Fitting a nanobody to an archaeal DUF2283 protein

How can a binder suit a surface where oily and charged groups lie side by side? This site on an archaeal DUF2283 domain-containing protein mixes aromatic rings and methionine with many acidic side chains. Covering the oily parts is generally favorable, but burying a charge without a partner is costly.

Target: MKGNMNLYYDDEADYLEINIGEYKKGYFKDVADGISEIIDEKTGKVTGIAIMSFKKRIDKNLKISLPIKLEIIS

Starting nanobody: QVQLVESGGGLVQAGGSLRLSCAASGYEKSLPREGWYRQAPGKERELVAGIFLRNGDAYYADSVKGRFTISRDNAKNTVYLQMNSLKPEDTAVYYCAAREPGRGYVRYWGQGTQVTVSS

Predicted structure:
């Protein structure tokens, strides 16, 4: 998956979305309490991550482990 | 296609209560969250309350905290807004909304239900 990483934070809901590339219609697959993969409906591939209670986790200094692999392109 | 149908609006005296319902249909996967918004004449649509359908966590606009409660019935695919201690300032068209999975800034809207609070 290539493209810009986009972050959307909804401060009223304390909800963070991280998506890579152009929008694809998708669905959520839970991988941990309050953490979901966003799955491309057509291909079944992960296109993003959704995190509930994001600021609440940061305020507790909790480590958030994301189930994605990043490759830096130079 | 997602369809949202609101019901339960009407005319009520200040201090009274009203319960709105939002029935959702037309989706193959669970919607990540639903909410209620309202729009008074001449004003922009504003958040009232929202709920994450996965775990039931709810959030509220400051203006309604302690007076309104959002809840859900997963068996009926229905989200409710219980409105207590109503004020004339709560007069608005109330809209149910659901968020596009994976693109949370995109919302599907119902047609709205009028709530009028008389003094």
């Amino acid at each position: 998956m290539k493209g810009n990483m986009n972050l959307y934070y909804d401060d009223e809901a304390d909800y963070l979305e991280i998506n890579i590339g152009e929008y694809k219609k998708g669905y959520f697959k839970d991988v941990a309490d309050g953490i979901s993969e966003i799955i491309d409906e057509k291909t079944g591939k992960v296109t993003g991550i959704a995190i509930m209670s994001f600021k609440k986790r940061i305020d507790k200094n909790l480590k958030i482990s994301l189930p994605i692999k990043l490759e830096i392109i130079s | 296609q997602v369809q949202l149908v609101e019901s339960g609006g009407g005319l009520v005296q200040a201090g009274g209560s009203l319960r709105l319902s939002c029935a959702a249909s037309g989706y193959e996967k669970s919607l990540p969250r639903e909410g209620w918004y309202r729009q008074a004449p001449g004003k922009e649509r504003e958040l009232v309350a929202g709920i994450f359908l996965r775990n039931g966590d709810a959030y509220y606009a400051d203006s309604v905290k302690g007076r309104f409660t959002i809840s859900r019935d997963n068996a009926k695919n229905t989200v409710y807004l219980q409105m207590n201690s109503l004020k004339p300032e709560d007069t608005a068209v109330y809209y149910c909304a659901a968020r596009e999975p994976g693109r949370g800034y995109v919302r599907y809207w119902g047609q709205g239900t009028q709530v009028t609070v008389s003094s």

All structures and effects on binding here are computer predictions, not measurements. Numbering runs sequentially along each chain rather than following an antibody scheme. Every replacement is in the nanobody, and each candidate is compared with the reference, the best design so far.

Problem. F52 in CDR2 rests against target A13, Y15 and M52. What does adding a hydroxyl with F52Y do?

Solution. The ranking is about the same, so the reference stays. In a shifted pose, Y52 touches target G34 and M52 and hydrogen-bonds to target S53. The binder gains one salt bridge and loses others, so the changes may cancel.

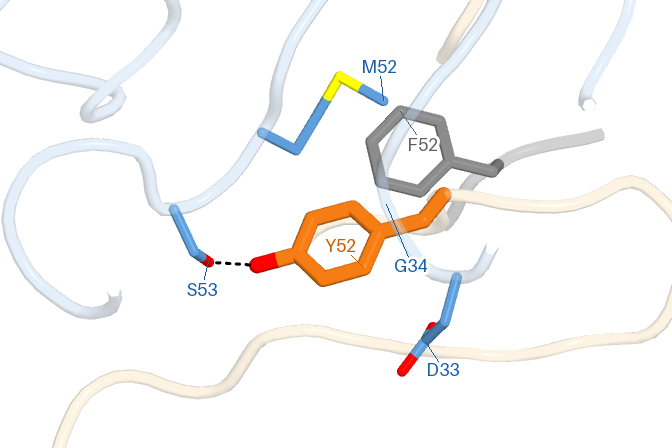
F52Y near target D33, G34, M52 and S53, with the old side chain gray, the new one orange and target residues blue. Throughout, dashed lines are the polar contacts of just the one model drawn; a bond that most other predictions lack is treated as absent in the text.

Problem. E28 in CDR1 lies near the like charge of target E41, while F52 covers target A13, Y15 and M52. How does E28T with F52L fare?

Solution. It ranks better and becomes the reference. The pose shifts, T28 hydrogen-bonds to target E41, and L52 has no consistent partner. Relief of charge repulsion is a plausible reason, but neither replacement is tested alone.

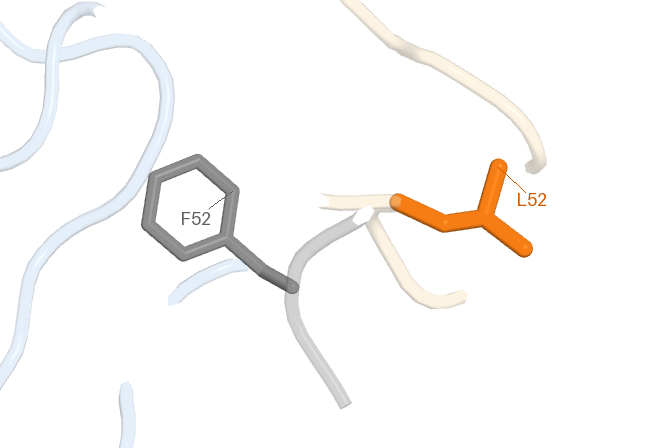
F52L, with no target residue near enough to draw.

Problem. The backbone of G104 in CDR3 hydrogen-bonds to target E17. What follows from G104V?

Solution. The candidate is expected to be a much weaker binder and is dropped. No reliable binding arrangement emerges. A branched side chain may crowd this spot or distort the loop.

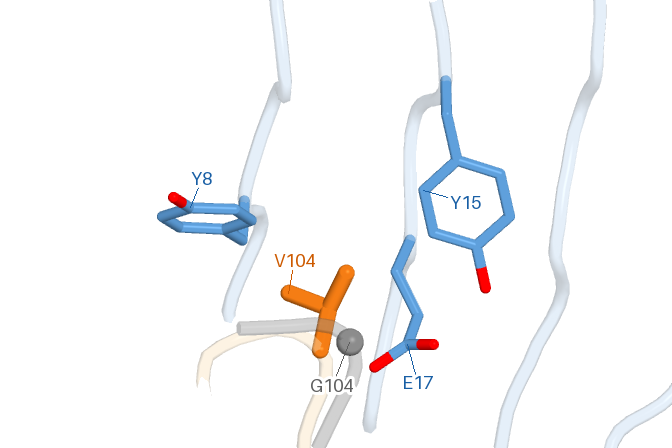
G104V with target Y8, Y15 and E17.

Problem. In CDR3, E100 hydrogen-bonds to target Y23 and lies against it. R103 touches the same ring, and its backbone bonds to target E17. What happens with E100F and R103K together?

Solution. This pair ranks far worse and is not kept. The binder cannot be placed with confidence. Losing the polar contact of E100 could matter, though the two effects cannot be separated.

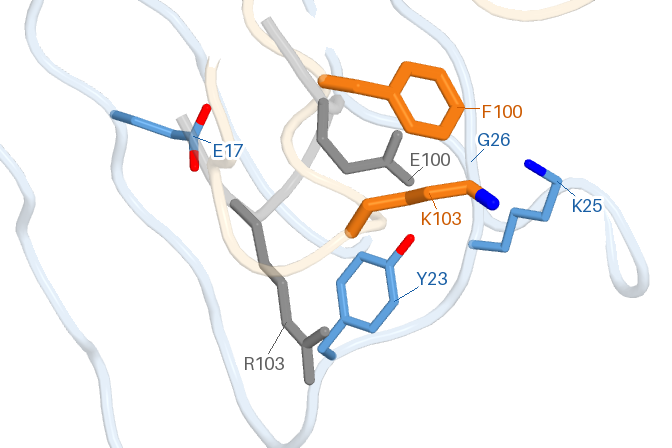
E100F and R103K with target E17, Y23, K25 and G26.

Problem. P32 in CDR1 touches target F28. What is the effect of P32I?

Solution. The modelled interaction gets stronger, making this the reference. I32 reaches both target Y15 and F28. As the pose shifts, binder Y27 hydrogen-bonds to target E41, and R33 forms salt bridges with target D10 and E12. Isoleucine probably fills the space by the two rings more fully.

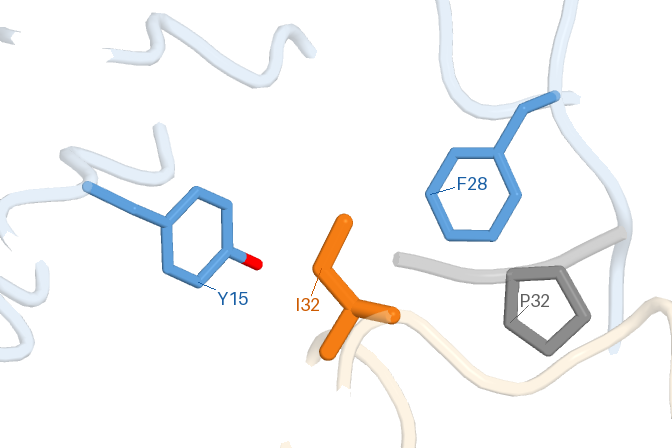
P32I with target Y15 and F28.

Problem. In this reference, G104 only grazes target Y8. How does G104P compare?

Solution. It is superior by the score and is carried forward. P104 has no lasting target contact, although neighboring R103 now meets target Y8. Proline may hold the loop in a useful shape that valine does not, but valine was tried in an earlier pose.

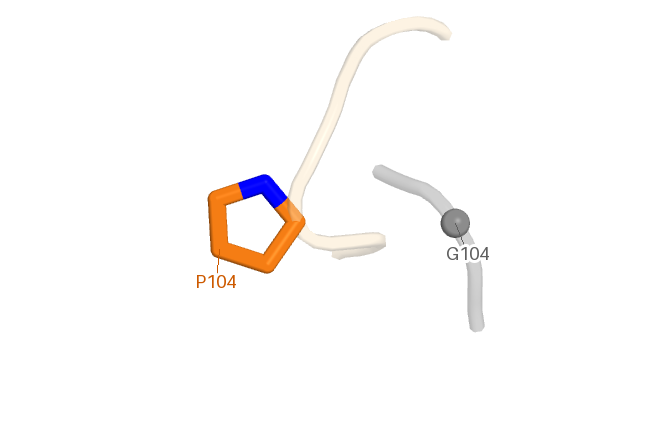
G104P, with no target residue within drawing range.

Problem. R99 in CDR3 forms a salt bridge with target D10. What does R99H do?

Solution. The replacement is predicted to be harmful, so R99 stays. H99 makes no regular contact with the target. Shorter and mostly uncharged, histidine probably cannot stand in for arginine beside this acid.

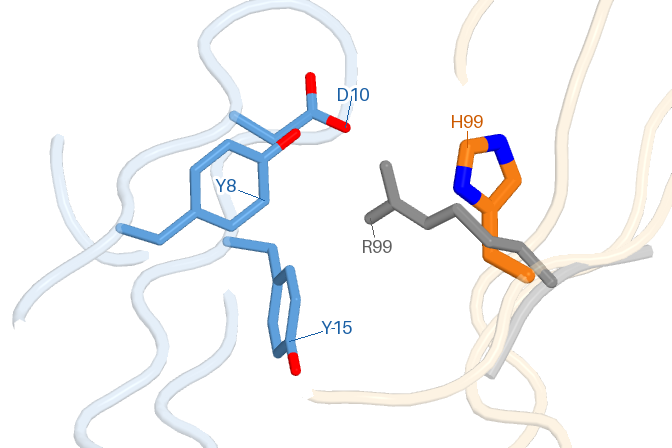
R99H with target Y8, D10 and Y15.

Problem. Y59 in CDR2 lies against target loop residues E12 and A13. What comes of removing its hydroxyl with Y59F?

Solution. The change is predicted to be harmless, and the reference stands. F59 keeps both contacts, suggesting that the hydroxyl contributes little.

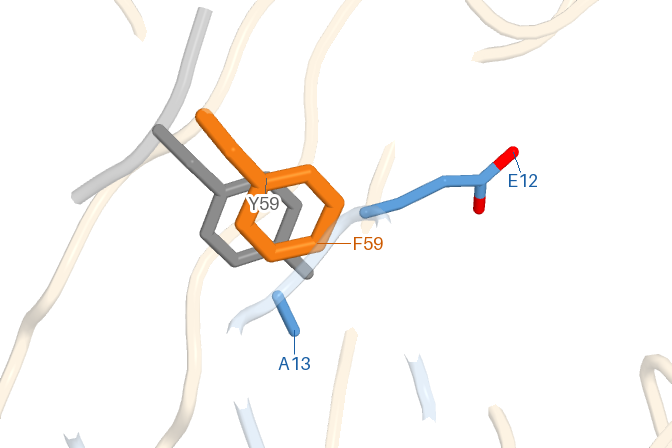
Y59F with target E12 and A13.

Problem. Y105 in CDR3 both touches and hydrogen-bonds to target Y8. How does Y105N rank?

Solution. It is about level with the reference, which is retained. N105 loses hold of the target, while P104 takes up contact with target Y8 and nearby contacts rearrange. The loop seems able to compensate.

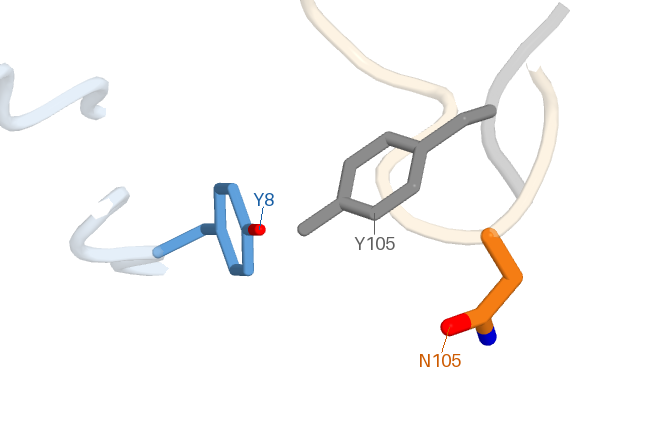
Y105N with target Y8.

Problem. S30 in CDR1 skims target Y23, K25, G26 and F28. What happens with S30R?

Solution. The modelled interaction gets much weaker, and the candidate is set aside. R30 forms a salt bridge with target E41 but also presses against positively charged target K25. Binder Y27, K29 and E100 each lose a contact. Repulsion and crowding likely outweigh the new bridge.

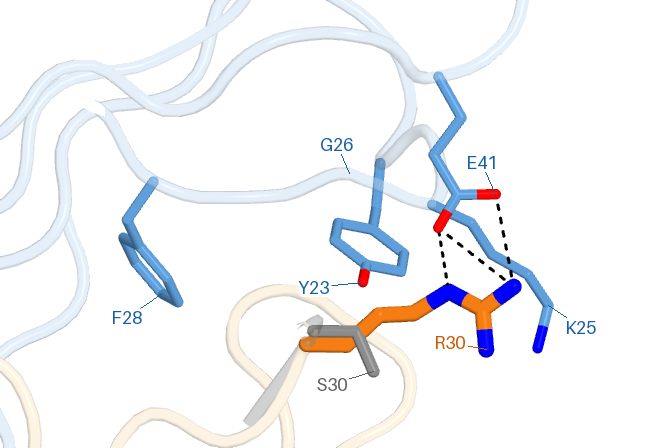
S30R with target Y23, K25, G26, F28 and E41.

Problem. Binder Y27 in CDR1 lies along target K25 and E41 and hydrogen-bonds to the latter. What does Y27F do?

Solution. It ranks far worse, so tyrosine remains. F27 still touches both residues but cannot make the hydrogen bond. Unlike the hydroxyl at position 59, this one has an acidic partner, which probably explains the difference.

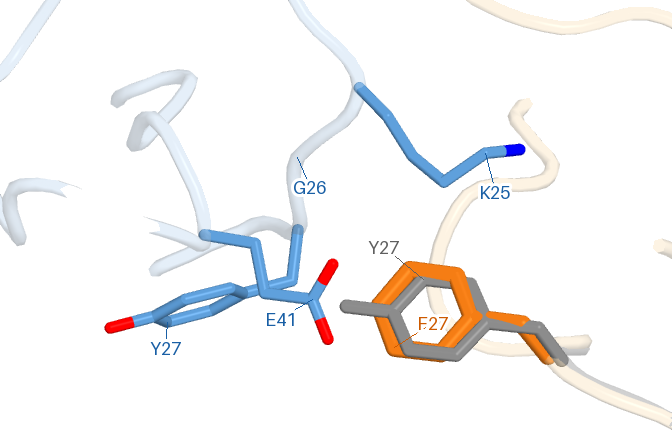
Y27F with target K25, G26, Y27 and E41.

Problem. R54 in CDR2 contacts target F28 and M52 and forms a salt bridge with target D30. How does R54S fare?

Solution. A much weaker binder is expected, and the reference is unchanged. S54 keeps only the contact with target F28. Arginine seems to serve twice here, with a long stem for the oily surface and a charged tip for the acid.

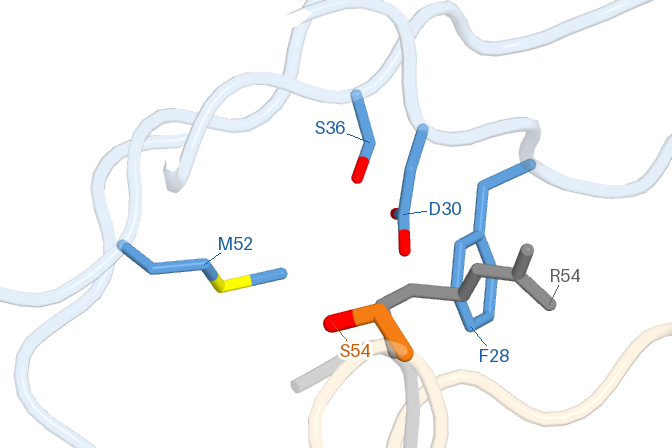
R54S with target F28, D30, S36 and M52.

Problem. Y59 still sits against target E12 and A13. What is the effect of Y59I?

Solution. The candidate is inferior by the score and is discarded. I59 touches the same two residues, so the contacts do not explain the drop. Since phenylalanine is tolerated, a flat ring may fit this loop better than a branched chain.

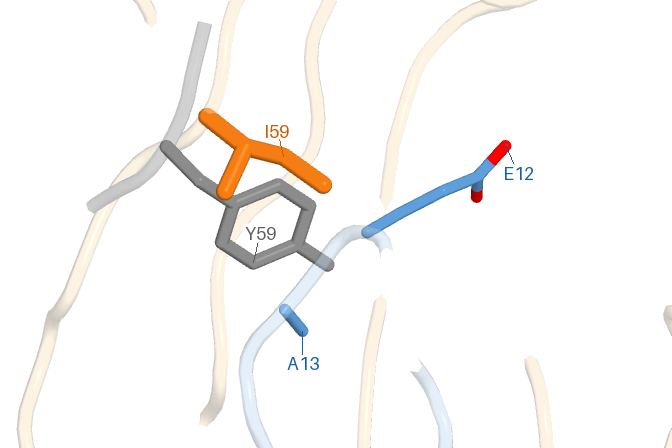
Y59I with target E12 and A13.

Problem. I32 contacts target Y15 and F28, and R103 contacts target Y8. What follows from I32N with R103Y?

Solution. Together they are predicted to be very harmful, and neither is kept. N32 hydrogen-bonds to target Y15 and E17 and still touches F28, while Y103 meets target Y23. The salt bridges from R33 to target E12 and from R99 to target D10 disappear. New hydrogen bonds may not repay those losses, but the responsible replacement is unknown.

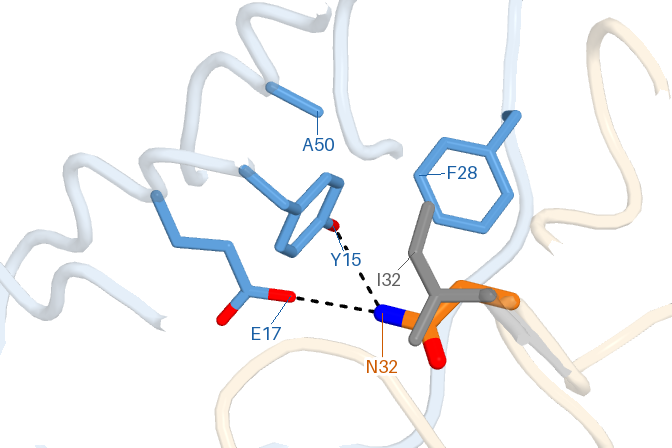
I32N with target Y15, E17, F28 and A50.

Problem. R54 pairs with target D30 and touches target F28 and M52, while R99 pairs with target D10. How does R54S with R99I compare?

Solution. It ranks far worse and is rejected, with no dependable placement on the target. Two positive charges facing acids are gone. R54S alone already causes a large drop, so the share due to R99I is unclear.

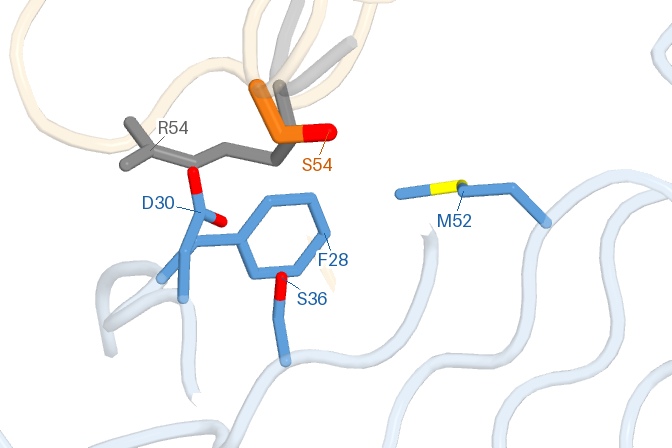
R54S with target F28, D30, S36 and M52.

Problem. E100 now rests against target Y23 and forms a salt bridge with target K25. What does E100W do?

Solution. The modelled interaction weakens greatly, so E100 stays. W100 only brushes target Y23, the bridge is gone, and P101 also loses that ring. A bulky aromatic may fit this polar spot poorly, consistent with the earlier pair containing E100F.

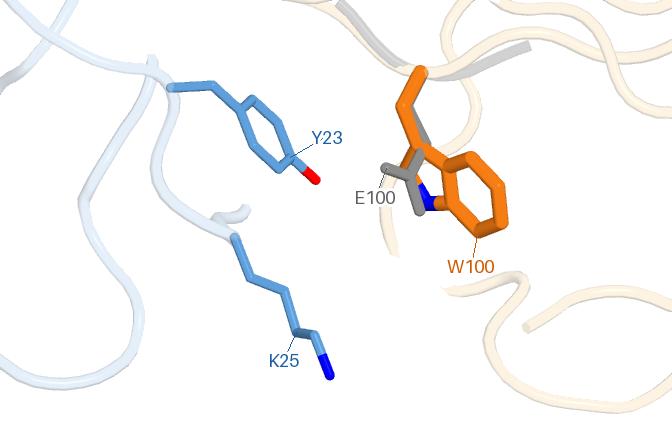
E100W with target Y23 and K25.

Problem. Y59 contacts target E12 and A13, while Y108 in CDR3 just reaches target K25. What happens with Y59P and Y108F?

Solution. The pair ranks worse and is not adopted. P59 keeps both contacts, and F108 has no stable partner. Elsewhere, binder Y27 loses its hydrogen bond to target E41, and D57 its bond to target S53. Losing the ring at 59 may contribute, though neither replacement is isolated.

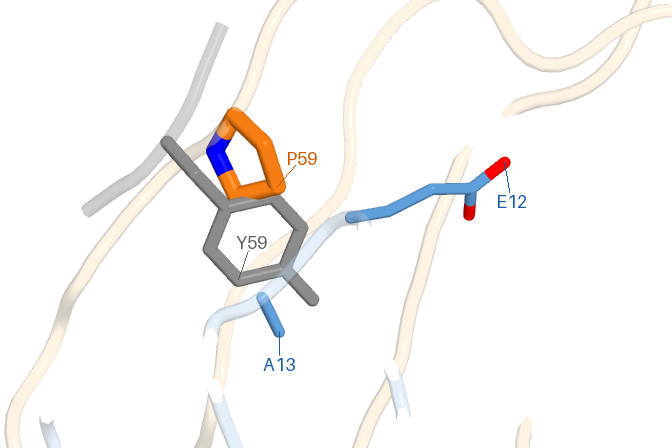
Y59P with target E12 and A13.

The best design overall carries E28T, P32I, F52L and G104P. It ranks far better than the start, and its predicted interface is moderately confident. In it, L52 contacts target A13, Y15 and M52.

Final nanobody: QVQLVESGGGLVQAGGSLRLSCAASGYTKSLIREGWYRQAPGKERELVAGILLRNGDAYYADSVKGRFTISRDNAKNTVYLQMNSLKPEDTAVYYCAAREPGRPYVRYWGQGTQVTVSS

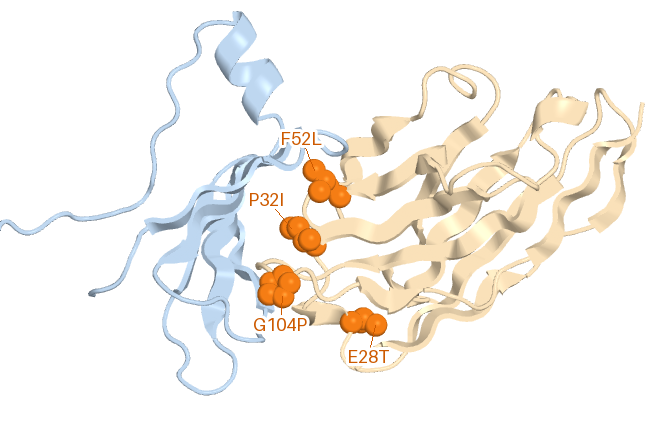
The final complex, with the target pale blue, the binder pale orange and side chains that differ from the start as orange spheres.

The predictions favor a binder that covers this target's oily patches while giving the surrounding acids partners. That means isoleucine at 32 against target Y15 and F28, arginine at 54 spanning target F28, M52 and D30, and arginine at 99 facing target D10, with R33 also serving target D10 and E12. They favor tyrosine at 27 for its hydrogen bond to target E41, glutamate at 100 beside target Y23 and K25, an aromatic ring at 59, and proline at 104, probably for loop shape. Neutral threonine at 28 and leucine at 52 are supported only as a pair, and position 105 appears more forgiving.

They disfavor arginine at 30 beside target K25, tryptophan at 100 and valine at 104, as well as shortening the arginines at 54 and 99 or removing the hydroxyl at 27.